A nanobody against an AMMECR1 domain-containing protein

The surface this nanobody covers on its target, an AMMECR1 domain-containing protein, is a stretch of beta strands bordered by loops and short pieces of helix. It mixes hydrophobic side chains with charged and polar ones. All the structures and changes in binding that follow come from computation, and none has been measured.

Here is the target: MREFHLTLTDEEKRFCKELARYAIACGLGRAGEKPVCESDTLRAELGAFVTLKKGGQLRGCMGNVTGDGPLAGTIERMARVSAFEDPRFPPVSAGEAGELDVEISVMGPLTPCPDPELIEIGRHGLYIRKSIHAGLLLPKVAVEQGWDRETFLDQTCVKAGLPKGSWRKPKTEIWWFEAVIF

And here is the starting nanobody: QVQLQESGGGLVQAGGSLRLSCTASGRLSNFFNMGWFRQAPGKDREFVAAIHGLGNSTDNAGSVKGRFTISRDNAKNTVYLQMNSLKPEDTAVYYCAAAILFGGAWVPRLEYWGQGTQVTVSS

The two are predicted to dock like this:
């Protein structure tokens, strides 16, 4: 895997979070002016996830694993999807919008992992798929859980709805990526 | 909530063709993997075909390879299964299924299943 190099300035990070909040406000009919930021980095066609938390608890988390246009546009769309169309949660209400913490995960390229032995905890996220079953875990998850590489692979299989150890089987695809999270 | 509705099933003679459709209510994005499963009487549900959100790649069970083609129209929230050269052993209830792709969350994976549509292939 080529090393993923994405550097966002503090201004660009603040803009991304403000853009996500703007998108949610639009969905509630309460938007002010759309924030703007001139940045070549934010025009890159990268996937992104927008994670919403309320009181430390997951409130919505949706994203595209690949880009479908500039990164800023993807963040804007995924903020709306995370707030209003995450099937695990009711749509965000106007009363709770101000209580949301926003975290953005910018996805590096998602490519086939050539050898599971090359996976580095804290650097790589995993995407495992077979049939309709797929699961994705961000690099931070393995660090937060204290998992070693084989445990990370096993847990990504479980995330996909597959038995532990499925990553060893030839029909199970292992893909890997890096991410920038803020 | 995402709900899946199959259509296009029916009775067909061996060697014939059918096209199944599965329409999702609500919004789908390219982070859903979708597919078809089937269940013949007295048998377990078995995988037929899948189309993956990432790259729109497809996968088919060996028993239908070369005869069945899965495709997706995201604008219509619809997945199709084109079934050609049908055989009596293809007789089954066909189920559409979708699985949501999530990152970074501890939340259990979500699967959605349709109610099924009957395909009967007469000899």
């Amino acid at each position: 895997m080529r090393e993923f190099h994405l550097t966002l300035t503090d201004e660009e990070k603040r803009f991304c979070k403000e853009l996500a909040r703007y998108a949610i406000a639009c969905g509630l009919g309460r938007a002010g002016e759309k924030p703007v930021c001139e940045s070549d980095t934010l025009r890159a066609e990268l996937g992104a996830f927008v994670t919403l938390k309320k009181g430390g608890q997951l409130r919505g988390c949706m994203g595209n694993v690949t880009g479908d246009g500039p990164l800023a546009g993807t963040i804007e769309r995924m903020a709306r999807v995370s707030a209003f169309e995450d099937p695990r949660f009711p749509p965000v209400s106007a009363g709770e919008a101000g209580e949301l913490d926003v975290e953005i995960s910018v996805m590096g390229p998602l490519t086939p992992c050539p050898d599971p032995e090359l996976i580095e905890i804290g650097r790589h996220g995993l995407y495992i798929r077979k049939s309709i079953h797929a699961g994705l875990l961000l690099p931070k998850v393995a660090v937060e859980q204290g998992w070693d590489r084989e445990t990370f692979l096993d847990q990504t299989c479980v995330k996909a709805g597959l038995p532990k150890g499925s990553w060893r089987k030839p029909k199970t695809e292992i893909w890997w990526f890096e991410a920038v999270i803020f | 909530q995402v709900q899946l509705q199959e259509s296009g099933g029916g009775l067909v003679q061996a060697g014939g063709s059918l096209r199944l459709s599965c329409t999702a209510s609500g919004r789908l994005s390219n982070f859903f993997n979708m597919g078809w499963f089937r269940q013949a009487p007295g048998k377990d549900r078995e995988f037929v075909a899948a189309i993956h959100g990432l790259g729109n790649s497809t996968d088919n069970a060996g028993s239908v390879k070369g005869r069945f083609t899965i495709s997706r129209d995201n604008a219509k929230n619809t997945v199709y299964l084109q079934m050609n050269s049908l055989k009596p052993e293809d007789t089954a209830v066909y189920y559409c299924a979708a699985a949501i792709l999530f990152g970074g969350a501890w939340v259990p994976r979500l699967e959605y299943w349709g109610q099924g549509t009957q395909v009967t292939v007469s000899s």

Residues are numbered sequentially along each chain, without an antibody numbering scheme. Mutations are always in the nanobody, and each mutant is compared with the parent, the best design so far.

We begin with R27N/L54Y/D59A, which is predicted to be neutral. In CDR2, L54 packs against the target's V65, T66, L110, Y127 and W175, whereas tyrosine only grazes T66. In CDR1, N27 adds a hydrogen bond to the target's E85, while A59 gives up a marginal contact. Gains and losses may cancel, and we keep the parent.

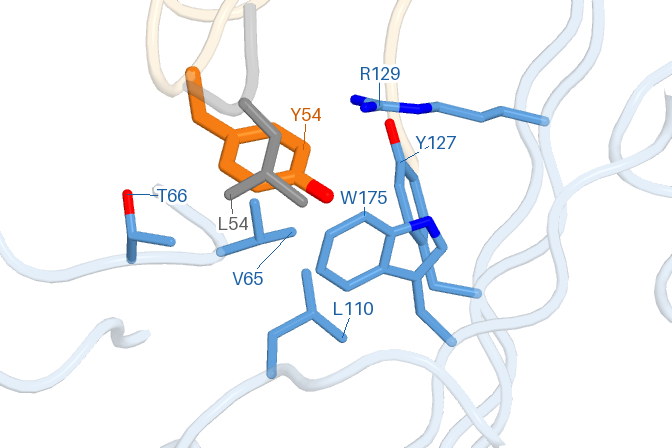
L54Y near the target's V65, T66, Y127 and W175, with the old side chain gray, the new one orange and target residues blue. The close-ups each come from a single predicted structure, whose polar contacts are dashed; the text follows the consensus of the predictions, so the two can differ.

A50Q/G103M scores below the parent. A50 lies against the target's S131 and I132, and G103, in CDR3, brushes its F49, C61 and L136. Longer side chains could crowd either site, but the mutant has no reliable pose in which to check.

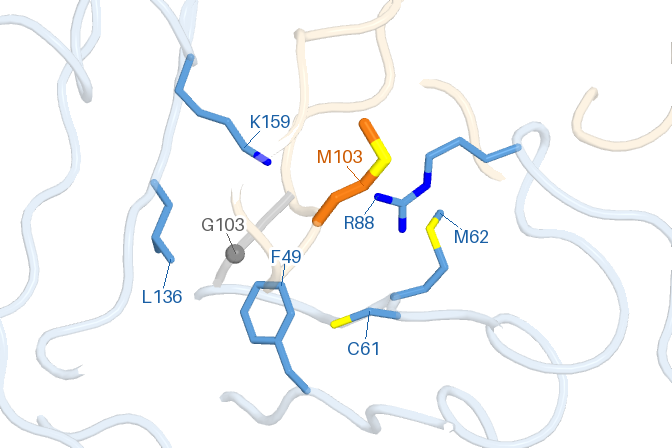
G103M among the target's F49, C61, M62 and L136.

N33D/L54S is predicted to bind more weakly. Its placement is uncertain, so we reason from the parent: aspartate would put a charge beside the target's hydrophobic I132, and serine would remove much of leucine's packing surface.

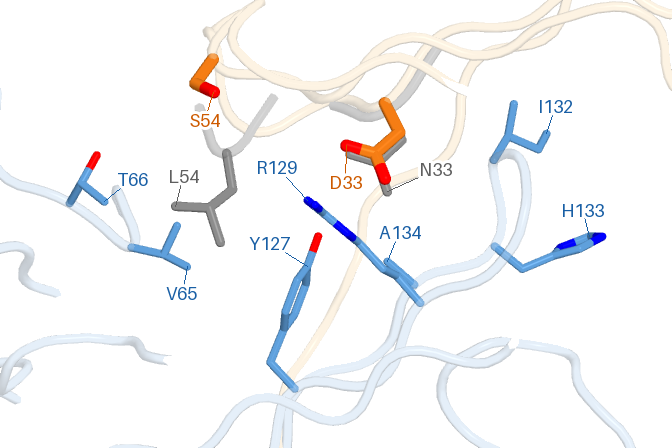
L54S and N33D laid onto the parent's pose, with the target's V65, Y127 and I132.

A99L/L110Y comes out as deleterious in the prediction. These CDR3 positions rest on the target's I132 and R88, respectively. Both side chains grow, perhaps beyond the space available, though no dependable complex emerges to show it.

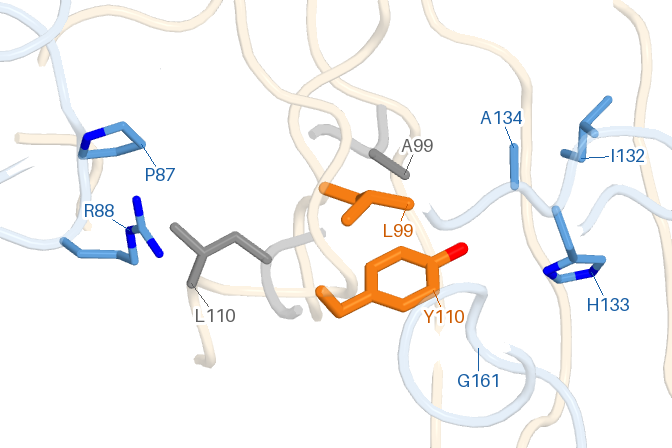
L110Y and A99L near the target's P87, R88 and I132.

F32E/R109Q scores far above the parent. R109 hydrogen-bonds to the target's H133 and the backbone of A160. Q109 instead packs on the target's A134 and makes a backbone-to-backbone hydrogen bond with K159. F32 has no steady contact, while E32 lightly touches the target's V65, Y127 and R129. Less positive charge may suit a surface bearing arginine and lysine, but we cannot divide the credit. This becomes the parent.

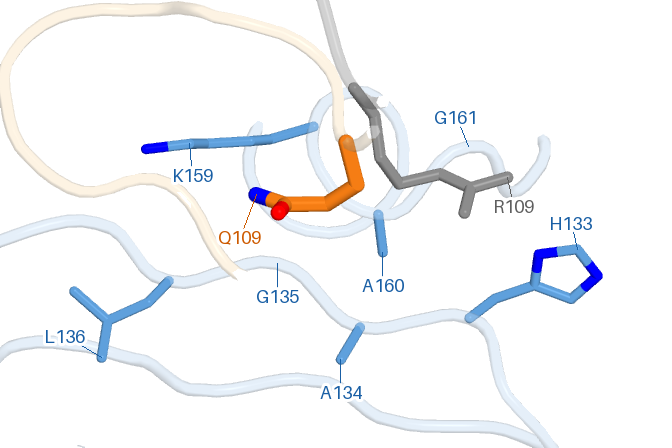
R109Q beside the target's H133, A134, K159 and A160.

With E32D/S57F, predicted binding is much weaker. F57 gains packing on the target's R129 and W175, while the shorter D32 loses glutamate's light contacts. Those changes hardly explain so large a drop.

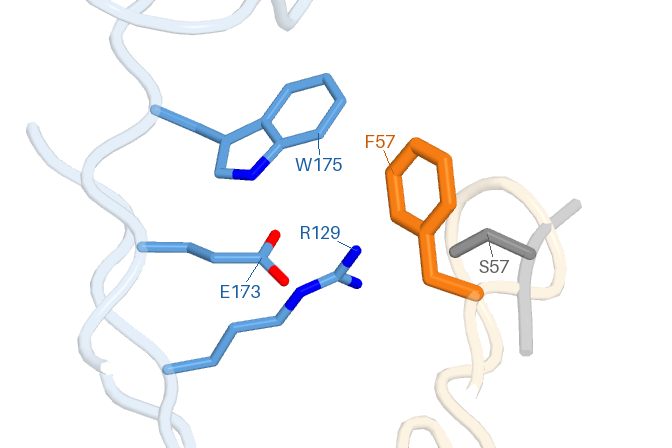
S57F with the target's R129, E173 and W175.

S57V/A98V also scores far below the parent. The original residues only skim the target, S57 at R129 and A98 at I132. Branched valines might disturb the nanobody's loops, but without a trustworthy pose the cause stays open.

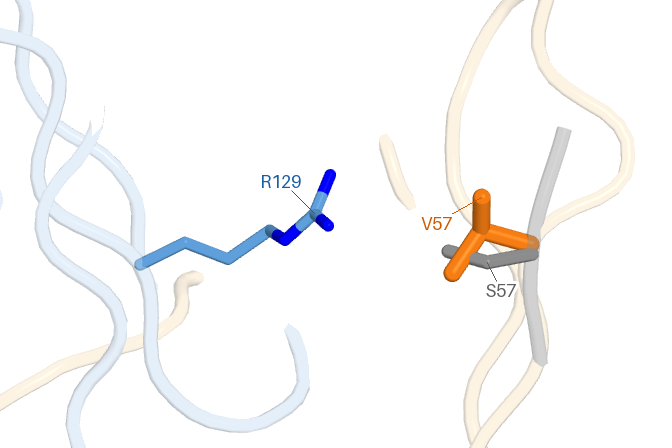
S57V laid onto the parent's pose, beside the target's R129.

N30S/P108E is predicted to be beneficial. S30 gives up a hydrogen bond to the backbone of the target's G63, and the nanobody's N33 trades a bond to the target's Y127 for one to the I132 backbone. E108 sits loosely by the target's R88 and K159, where negative charge could be welcome, although no salt bridge appears. The contacts offer no firm explanation. We carry both mutations forward.

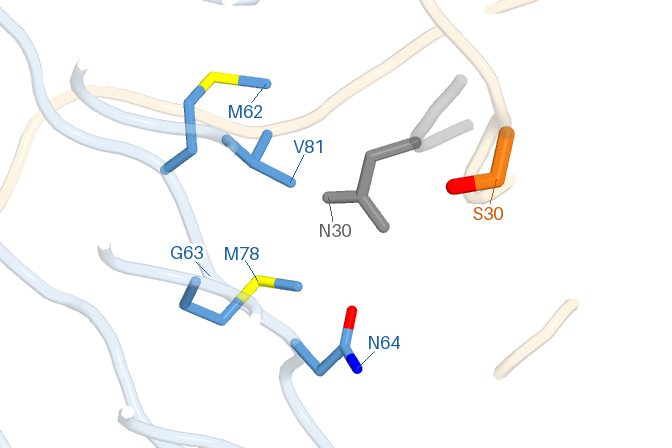
N30S near the target's M62, G63 and N64.

A50H/H52Y/V107M is predicted to be strongly deleterious. In the parent, A50 and H52 meet the target's S131, and V107 packs on its F49 and L136. All three side chains get larger, so crowding is plausible, but the mutant cannot be placed with confidence and no single mutation can be blamed.

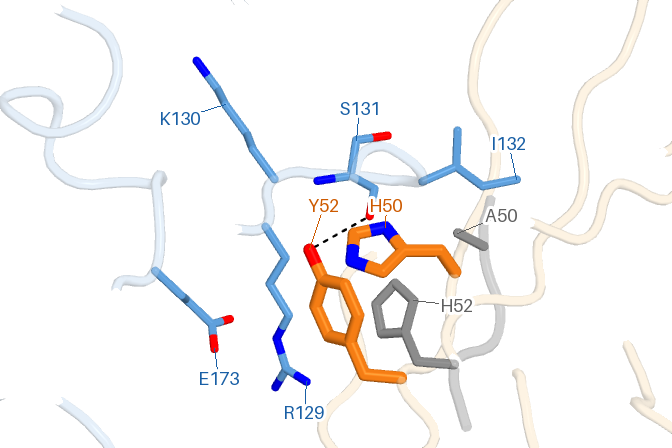
H52Y and A50H by the target's R129, S131 and I132.

E32D/G35F falls far below the parent in score. F35 reaches the target's I132, but N33 loses both its packing and its hydrogen bond there, and the framework's F47 leaves the target's S131. The ring may displace useful neighbors. D32 again loses its contacts, and has now appeared in two large declines, though never alone.

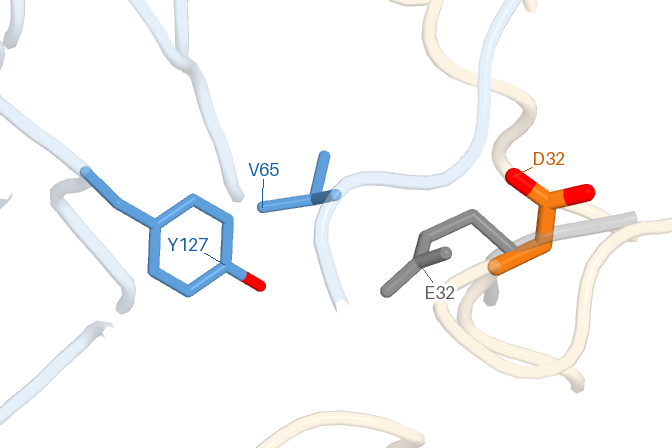
E32D near the target's V65 and Y127.

For S57T/L101Y/Y112V, the prediction is weaker binding. Y101 keeps leucine's packing on the target's Y127 and A134, adds V65 and hydrogen-bonds to Y127. However, T57 loses serine's hydrogen bond to the target's R129, and V112 loses a light touch on its P87. Extra contacts at one position do not ensure a better design.

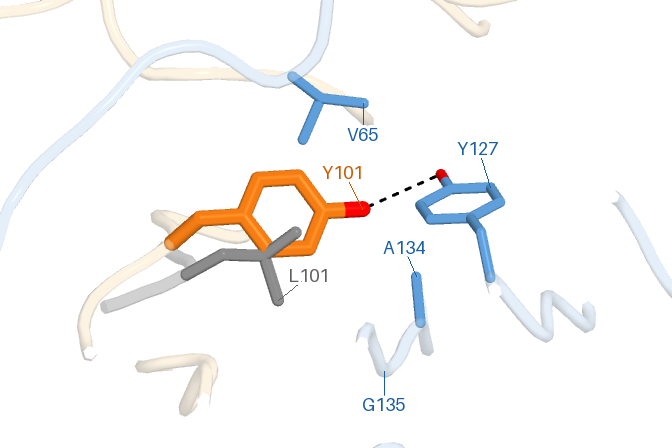
L101Y among the target's V65, Y127, A134 and G135.

H52Y/F102L/V107S is predicted to bind more tightly. Y52 keeps histidine's hydrogen bond to the backbone of the target's S131 and packs on both R129 and S131. L102 retains the target's M62 and R88, adds P87 and bonds through its backbone to K159. S107 exchanges valine's contacts with the target's F49 and L136 for a hydrogen bond to R88. Smaller side chains may let CDR3 settle more comfortably. Since H52Y also occurs in an earlier, much poorer mutant, its companions evidently matter. This is the new parent.

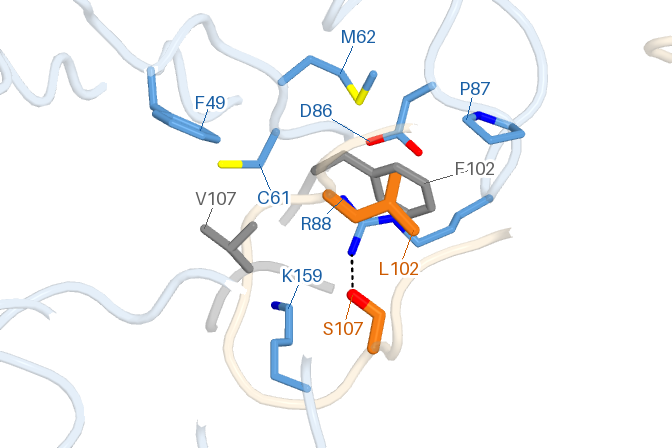
F102L and V107S with the target's M62, P87, R88 and K159.

G103A/Q109E scores far lower than that parent. The backbone of G103 hydrogen-bonds to the target's C61 and R88, and alanine loses both bonds, packing on F49 instead. E109 keeps the bond to the backbone of the target's A134 and adds one to H133. The lost glycine is the more visible suspect, though the new charge may also cost something.

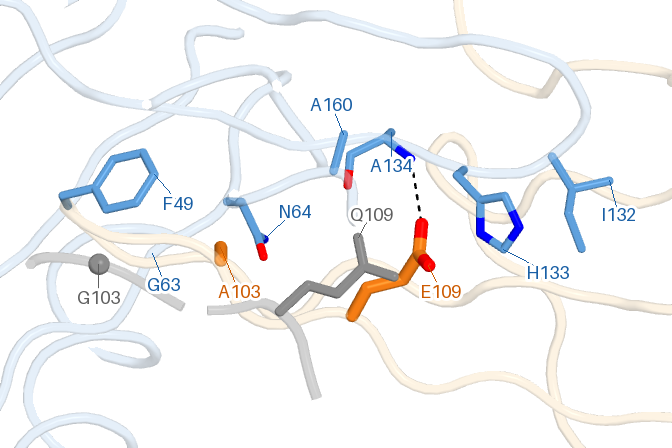
Q109E and G103A near the target's F49, H133 and A134.

G35P/Q109K is expected to bind much more weakly. K109 loses all of glutamine's steady contacts with the target's H133 and A134, and the nanobody's E111 loses its bond to H133. P35 packs on the target's I132, but proline may distort the strand it sits in.

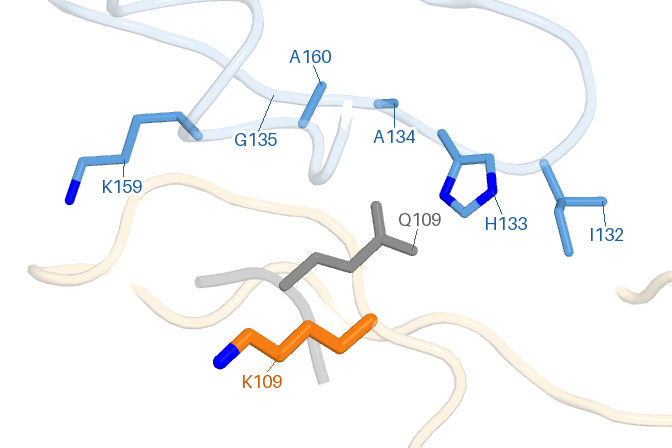
Q109K beside the target's H133, A134 and K159.

Y52K/A105E/S107A lands well below the parent, by a large margin. K52 forms a salt bridge with the target's E173, but brings positive charge close to R129 and loses the bond to S131. E105 barely reaches the target's hydrophobic V141, where alanine packs, and A107 lacks the hydroxyl that bonds to its R88. Any of these could outweigh the salt bridge.

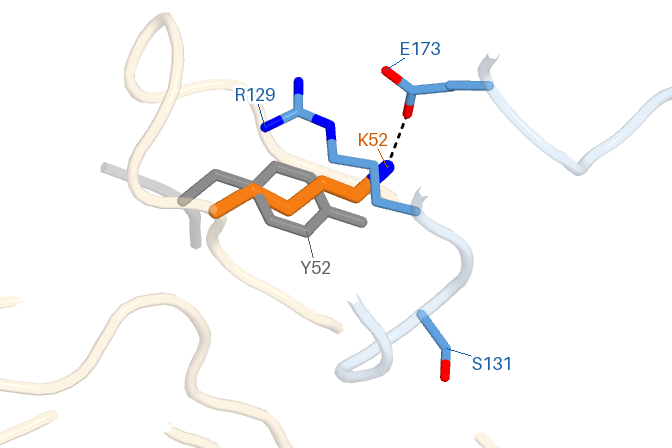
Y52K with the target's R129, S131 and E173.

Y52W/L102I scores below the parent. Tryptophan preserves tyrosine's contacts, but I102 loses the target's P87 and the backbone bond to K159, and neighboring G103 loses its bond to the target's R88. Despite gains at the nanobody's S57 and A105, branching next to the backbone may fit this loop less well.

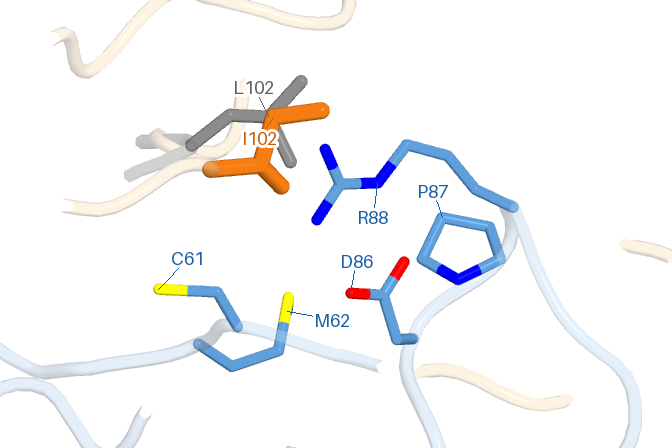
L102I near the target's M62, P87 and R88.

G53A/L102D is predicted to be deleterious. D102 makes salt bridges with the target's R88 and K159, yet gives up leucine's packing on M62 and P87, and G103 loses both backbone bonds. A53 drops a faint contact with the target's T66. Charge pairing seems a poor substitute here for shape and backbone fit.

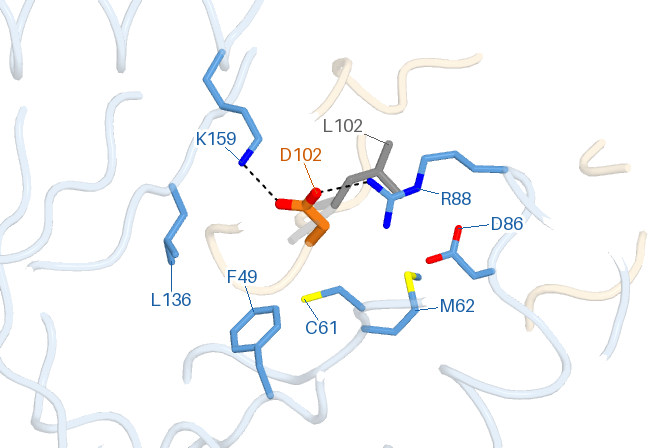
L102D among the target's C61, M62, R88 and K159.

The best design overall is therefore N30S/F32E/H52Y/F102L/V107S/P108E/R109Q. It scores far above the start, and its interface is predicted with confidence.

Its sequence is: QVQLQESGGGLVQAGGSLRLSCTASGRLSSFENMGWFRQAPGKDREFVAAIYGLGNSTDNAGSVKGRFTISRDNAKNTVYLQMNSLKPEDTAVYYCAAAILLGGAWSEQLEYWGQGTQVTVSS

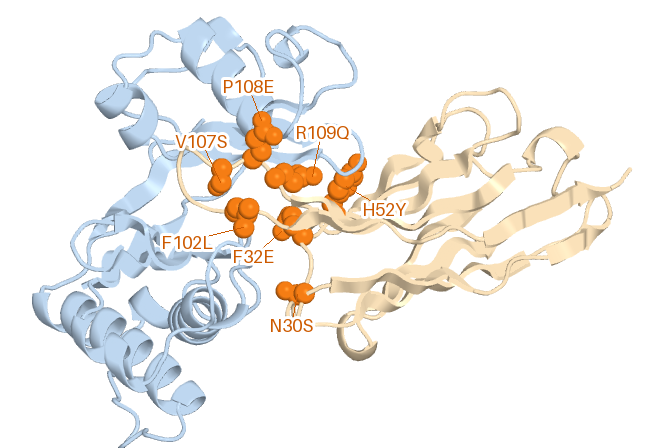
The final complex, with the target pale blue, the nanobody pale orange and side chains that differ from the start as orange spheres.

So what does this target want from a binder? The predictions favor a compact CDR3: L101 against the target's F49, Y127 and A134 through L136, leucine at 102 against its M62, P87 and R88, and glycine at 103 for backbone bonds to its C61 and R88. They favor a small A105 on the target's V141, a serine hydroxyl at 107 for its R88, and neutral glutamine at 109 by its H133 and A134, with the nanobody's E111 bonding to H133.

Around that core, the favored design has an aromatic ring at 52 over the target's R129 and S131, and hydrophobic L54 on the patch around its V65 and W175. The nanobody's N33 and F37 hold the target's I132, while R27 through S29 engage the region around its E85. Glutamates at 32 and 108 accompany predicted gains despite little direct contact.

The predictions discourage enlarging the nanobody's small residues at 35, 50, 57 and 103, shortening E32, placing lysine at 52 or charge at 109, and trading packing and backbone bonds for salt bridges. Because every mutant combines mutations, these preferences remain inferences about individual positions.